A phenylalanine projected from a helix of the target, a MOSC domain-containing protein from Wenzhouxiangella sp., into the cleft between the heavy and light chains of an antibody Fv. All structures and binding effects described here were model predictions, not experimental findings.

Target: MLKYVSLLETRAGGGSRQTGARLKDDGTILIEGHDLGPGVDVFLGAGMTEYEWALSIKPPGVRALKMALACDDDVLAALGQRFSGDASADLQPFLDSNDVPYEFWSRLGE

Starting design: VH: QVQLQHSGGGLEQPGGSLRISCAASGFISSFRYASWVRQAPGKGLQWVSTIILSNGETHYADSVRGRFTVSRDTSKNMVYLQMNSLRVEDTALYYCVKATSSEQFWGQGTLVTVSS VL: DIQMTQSPATLSVSPGETVTLSCRASQSIGSYLAWYRHKAGQAPMILVSGASTRASGAPARFSGSGYGTEFTLTITSLQSEDFAVYYCLQYKSKSSTFGQGTKVEVK

Residues were numbered sequentially along each chain, not by an antibody scheme. The phenylalanine was target F43, and the heavy chain's CDR-H1 loop lay nearby along target Y51, W53 and Q92. Each design applied its replacements to the running best.

## Design 1

Heavy Y33I was paired with light K92L. The tyrosine had contacted target F43 and L44 and hydrogen-bonded to the V42 backbone; the lysine had a backbone bond to target A46. The pair was likely neutral for predicted binding and was not kept. Isoleucine lost the hydrogen bond but still met F43 and L44, and leucine kept the backbone bond, suggesting that hydrophobic bulk could stand in for tyrosine.

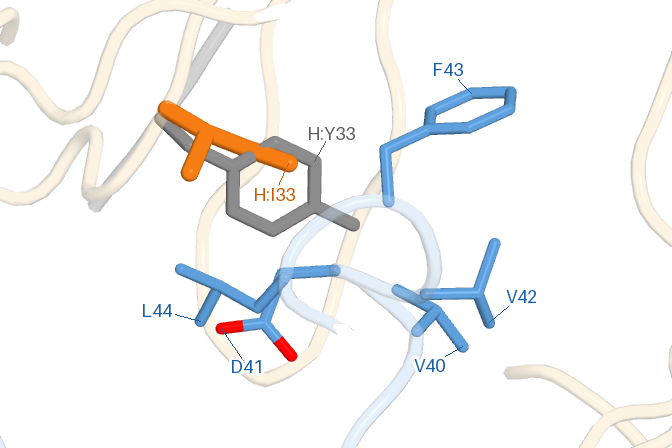
Heavy Y33I (old side chain gray, new orange) beside target V42, F43 and L44 (blue). Each close-up shows one of several predicted models, with close polar atoms joined by dashes; the text follows the consensus of the predictions, so the two can differ.

## Design 2

Heavy E103V replaced a residue without steady target contact, and light S96T one resting against target F43. With both introduced, predicted affinity rose, giving a new running best. Threonine stayed on F43, valine grazed target V40, and heavy R32 gained salt bridges to target D35 and D41. Removing an acid near these aspartates, or adding a methyl beside F43, may have helped.

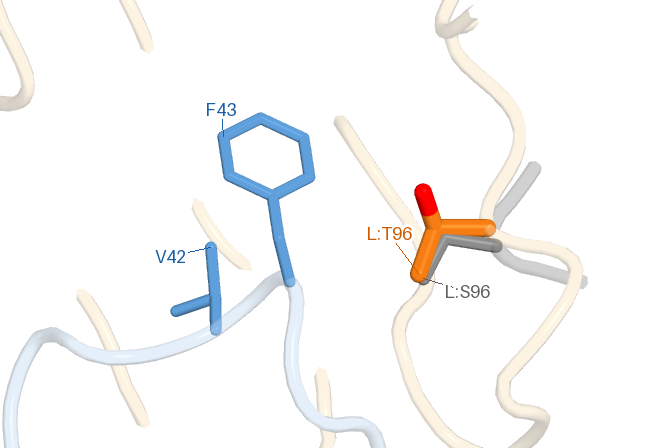
Light S96T with target V42 and F43.

## Design 3

Heavy F31L altered a residue bound through its backbone to target Y51, and heavy S102D a serine hydrogen-bonded to target R17. Judged against the running best, they conferred greatly improved predicted binding and were retained. Leucine preserved the backbone bond, while aspartate formed a salt bridge with R17. Charge pairing was a plausible explanation, although neither replacement was tested alone.

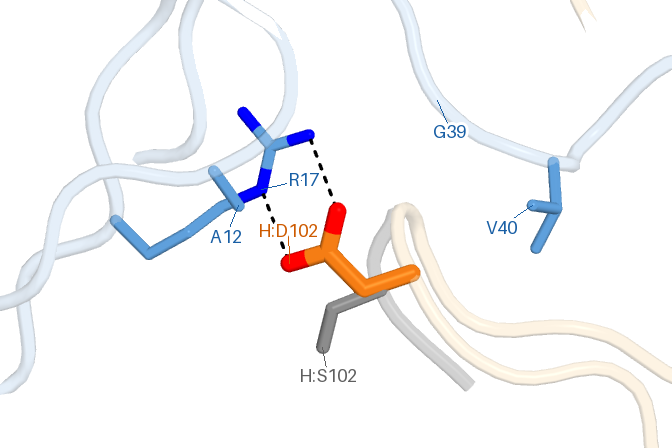
Heavy S102D with target R17, G39 and V40.

## Design 4

Heavy F27L removed a ring lying against target W53 and A89, and heavy A99H enlarged a residue that grazed target D41. Predicted binding deteriorated sharply, and the pair was dropped. The complex could not be modelled with confidence, so lost aromatic packing and crowding by histidine remained conjectures.

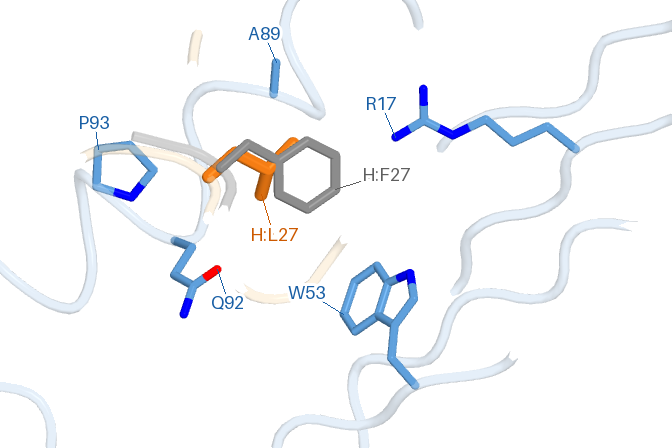
Heavy F27L with target W53, A89 and Q92.

## Design 5

Heavy S35T and T50P changed residues bordering target F43, the serine in contact and the threonine only marginally so. Relative to the running best, they were predicted to be neutral and were set aside. The new threonine still met F43 and proline reached target L44, suggesting that the cleft tolerated these modest changes.

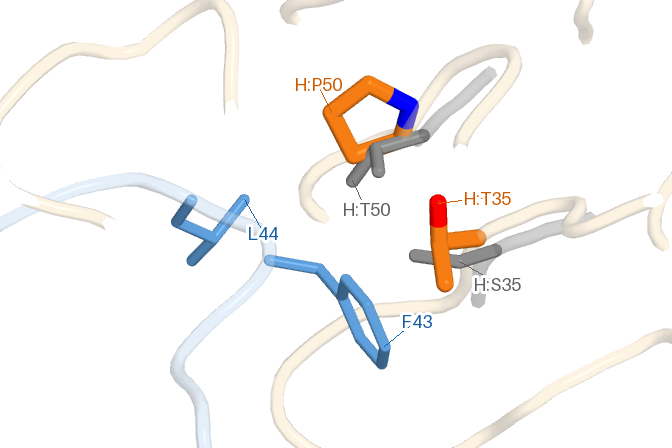
Heavy T50P and S35T with target F43 and L44.

## Design 6

Heavy I28T was combined with heavy A99S. The isoleucine had bonded to target Q92 through its backbone, and the alanine had skimmed target D41. With these replacements, modelled affinity increased, and both were carried forward. Threonine added a side-chain hydrogen bond to Q92, serine lay lightly against target V40 and D41, and light K94 gained a bond to the target L44 backbone. Small hydroxyl groups probably suited these polar surroundings.

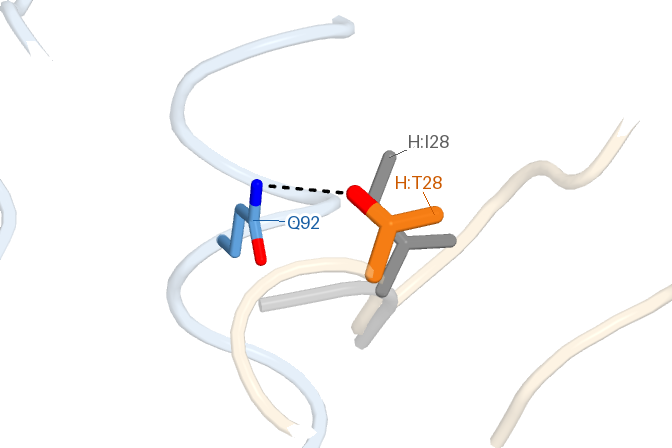
Heavy I28T with target Q92.

## Design 7

Light L33V involved a residue with no steady target contact, and light K92Q one that only brushed target A46. They conferred no appreciable change in predicted binding and were not adopted. Contacts were unchanged, consistent with both side chains being peripheral.

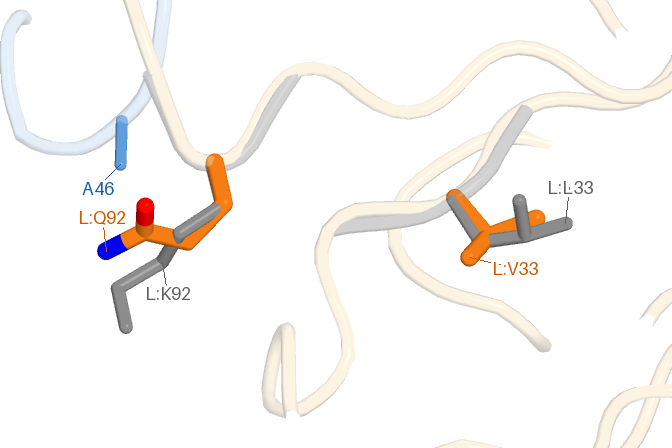
Light K92Q and L33V with target A46.

## Design 8

Heavy T28S and L31V shortened residues hydrogen-bonded to target Q92 and Y51, respectively. The predicted result was much weaker binding, and both were discarded. Those bonds disappeared, and heavy F27 left target W53 and A89. Even conservative changes had apparently unseated CDR-H1.

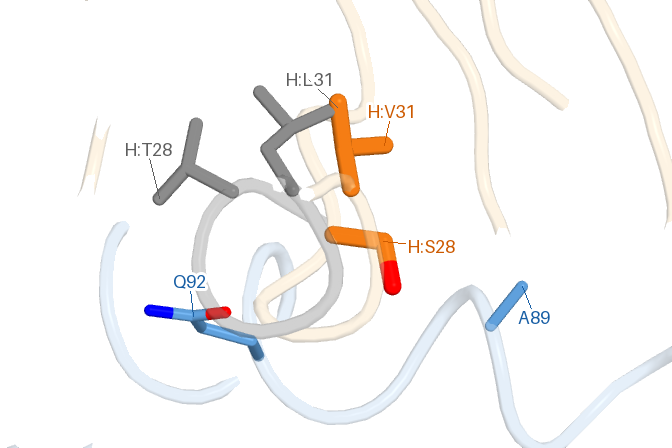
Heavy T28S and L31V with target A89 and Q92.

## Design 9

Heavy S29N was paired with light T96I, a change beside target F43. The serine had hydrogen-bonded to target Y51 and Q92 while fitting against W53 and F104. The pair was predicted to be strongly detrimental and was rejected. Asparagine kept the bonds but exchanged W53 for target L55, and isoleucine remained on F43. Either larger side chain may have fitted poorly.

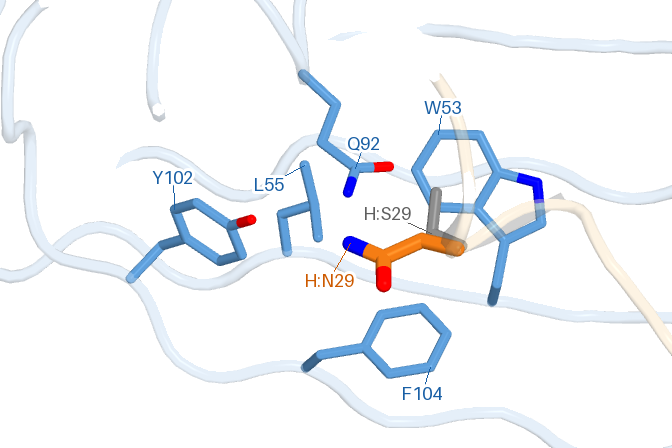
Heavy S29N with target W53, L55, Q92 and F104.

## Design 10

Heavy S29D changed the same serine beside target W53 and Q92, while heavy S35G removed a side chain touching target F43. With both introduced, computed affinity fell steeply, and the running best stood. Aspartate lost W53, glycine lost F43, and heavy T28 gave up its side-chain bond to Q92. A charge among aromatic residues and a gap in the cleft could each have been costly.

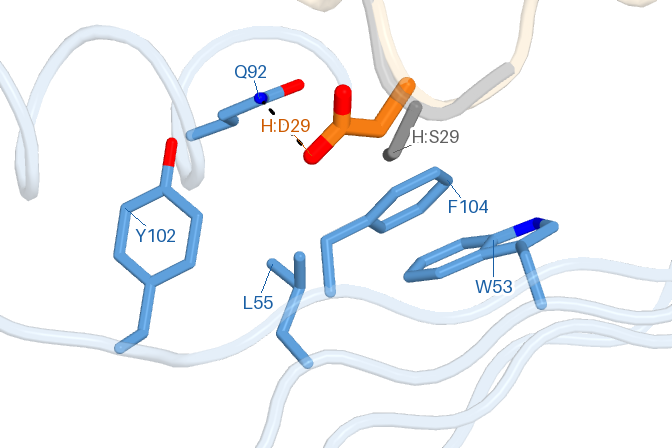
Heavy S29D with target W53, Q92 and F104.

## Design 11

Heavy F27R and S29T replaced two residues that both contacted target W53. Against the running best, they conferred diminished predicted binding and were not kept. Arginine touched target A89 but not W53. Threonine retained W53 and the backbone bonds but lost the side-chain bond to target Q92. Serine thus seemed to balance small size and hydrogen bonding better than any alternative tried.

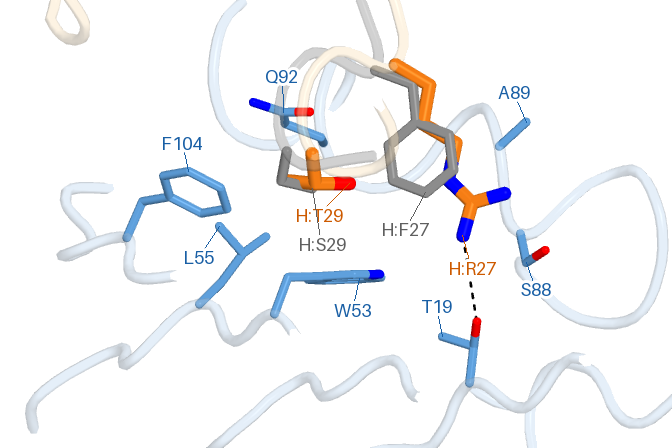
Heavy S29T and F27R with target W53, A89, Q92 and F104.

## Design 12

Heavy S35N and S54T enlarged serines lying against target F43 and S106, respectively. Binding deteriorated markedly in the model, and neither was retained. Asparagine still met F43, and threonine added target Y51, R107 and L108, but heavy S101 and light K94 lost hydrogen bonds to target D35 and L44. The added bulk may have displaced other parts of the interface.

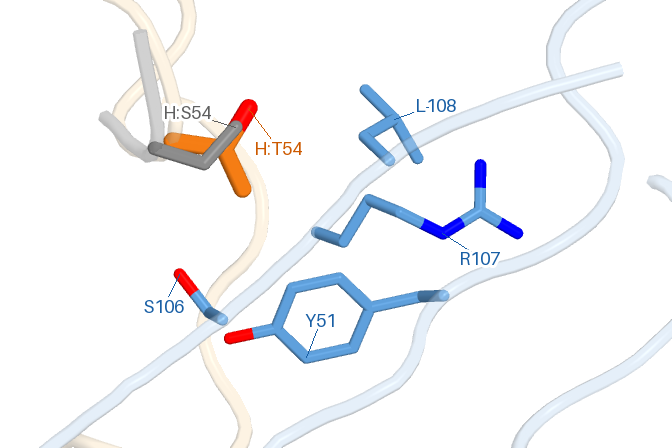
Heavy S54T with target Y51, S106, R107 and L108.

## Design 13

Light A55V and K92Q changed residues in glancing contact with target V40 and A46, respectively. They were likely neutral for predicted binding, leaving the running best in place. Glutamine remained marginal, and valine settled against V40 as light I46 lost it, so one hydrophobic contact apparently replaced another.

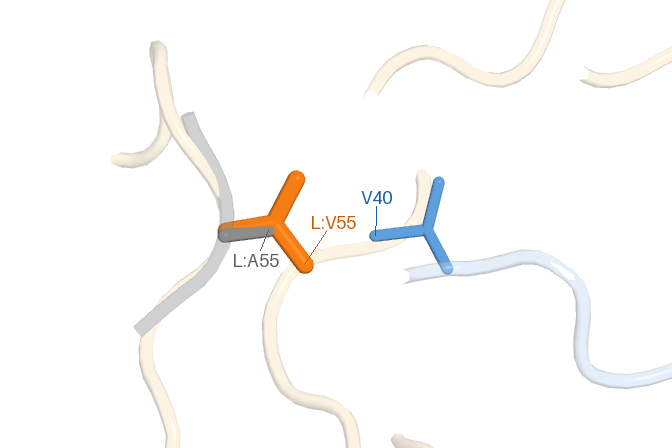
Light A55V with target V40.

## Design 14

Heavy L31A truncated the residue backbone-bonded to target Y51, and light S49N replaced a serine bonded to the target G39 backbone. With this pair, predicted affinity dropped sharply, and it was abandoned. Both bonds survived and asparagine added contact with target V40, but heavy T28 lost its backbone bond to target Q92. As with valine earlier, a smaller residue at heavy position 31 may have supported the loop less well.

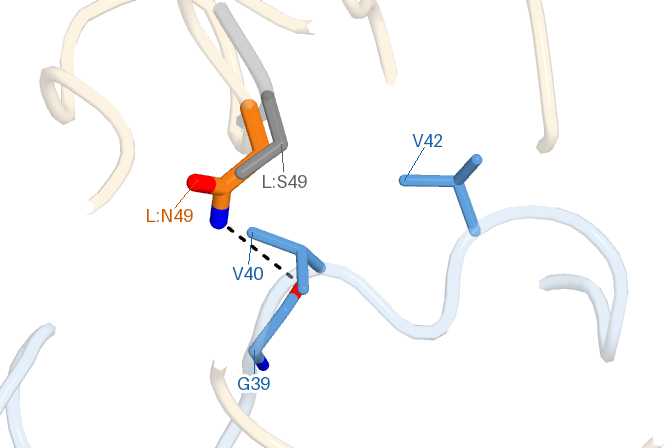
Light S49N with target G39, V40 and V42.

## Design 15

Heavy G26M added a side chain where glycine had skirted target Q92, P93 and D96, and heavy S54D altered the contact with target S106. Together they conferred much poorer modelled binding and were rejected. Methionine reached P93 and aspartate bonded to the target L108 backbone, yet heavy F27 lost target W53 and heavy T28 its backbone bond to Q92. CDR-H1 may have needed the flexibility of glycine.

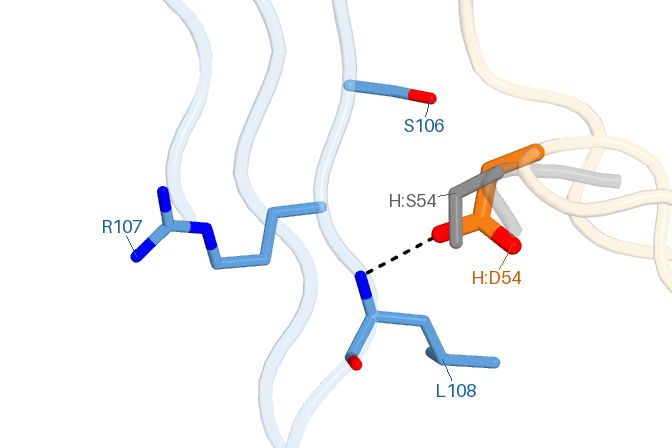
Heavy S54D with target S106, R107 and L108.

## Design 16

Heavy Y33S removed a ring covering target D41, F43 and L44. Light Y91R replaced a residue that contacted target V42 and G45 and was backbone-bonded to A46. Predicted binding worsened greatly, and neither was kept. Serine made no steady contact, while arginine bonded to the D41 backbone but lost G45 and A46. Stripping both rings probably left this stretch poorly enclosed.

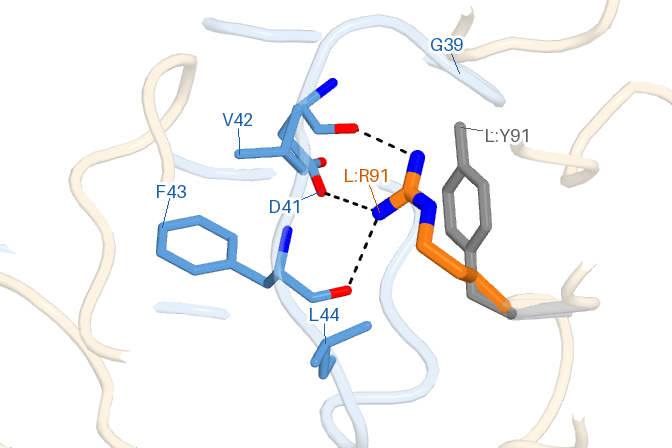
Light Y91R with target D41, V42 and F43, the old binder overlaid on the new pose.

## Design 17

Heavy S101G accompanied light K92Q, at the margin of target A46. The serine had touched target R17, hydrogen-bonded to D35 and made a backbone bond with V40. The pair was predicted to be beneficial and became the running best. Glycine gave up D35, kept V40 and gained a backbone bond to R17, while heavy S99 bonded to target D41. Since light K92Q had appeared in neutral designs, a closer backbone fit at the glycine was the likelier cause.

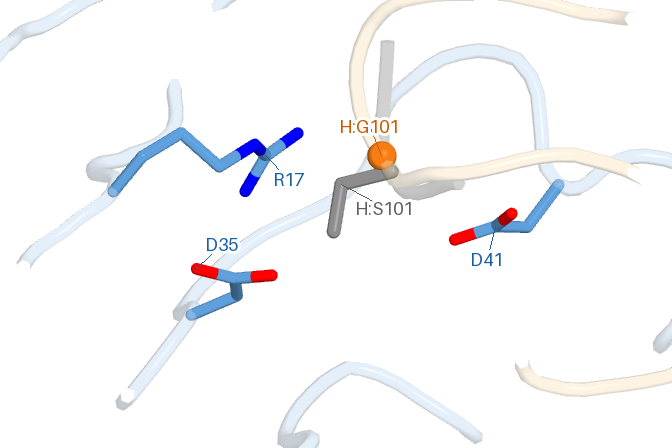
Heavy S101G with target R17, D35 and D41.

## Design 18

Heavy G26Y placed a ring near target Q92, P93 and D96, while heavy Y33A removed one from target D41, F43 and L44. With both introduced, computed affinity fell substantially, and they were discarded. The pose shifted: tyrosine met P93, alanine only grazed L44, and heavy F27 lost target W53 and A89. This was consistent with heavy position 26 needing to stay small and position 33 bulky.

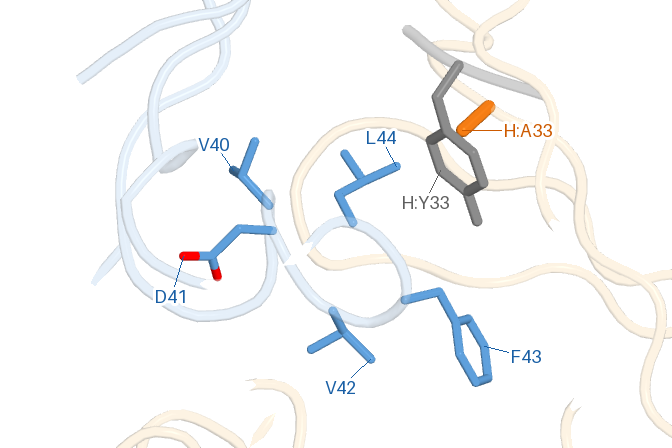
Heavy Y33A with target D41, F43 and L44.

## Final design and target preferences

Design 17 was the best overall, with a confidently modelled interface and far better predicted binding than the start. It carried heavy I28T, F31L, A99S, S101G, S102D and E103V, with light K92Q and S96T.

Final sequence: VH: QVQLQHSGGGLEQPGGSLRISCAASGFTSSLRYASWVRQAPGKGLQWVSTIILSNGETHYADSVRGRFTVSRDTSKNMVYLQMNSLRVEDTALYYCVKSTGDVQFWGQGTLVTVSS VL: DIQMTQSPATLSVSPGETVTLSCRASQSIGSYLAWYRHKAGQAPMILVSGASTRASGAPARFSGSGYGTEFTLTITSLQSEDFAVYYCLQYQSKSTTFGQGTKVEVK

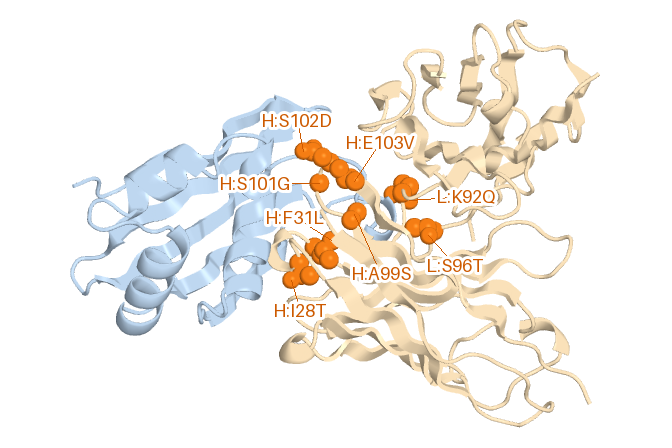
The final complex, with the target pale blue, the binder pale orange and side chains differing from the start as orange spheres.

Because replacements came in pairs, individual preferences remained inferences. The predictions favored enclosing target F43 with heavy V37 and W47 and light L89 and F98, supported by a large hydrophobic residue at heavy 33, serine or threonine at heavy 35, and threonine at light 96. Light Y91 covered the adjoining target V42 and G45.

Along target Y51, W53 and Q92, they favored glycine at heavy 26, phenylalanine at 27, threonine at 28, serine at 29 and leucine at 31. At the charged patch, they favored heavy D102 opposite target R17 and heavy R32 opposite target D35 and D41, with small residues at heavy 99 and 101 and an uncharged one at 103. Light position 92 was permissive.

The models argued against enlarging heavy G26, S29 or S54, shrinking heavy L31, or replacing heavy F27 and Y33 or light Y91 with smaller or charged residues. New contacts did not compensate for disturbing CDR-H1 or the enclosure around target F43.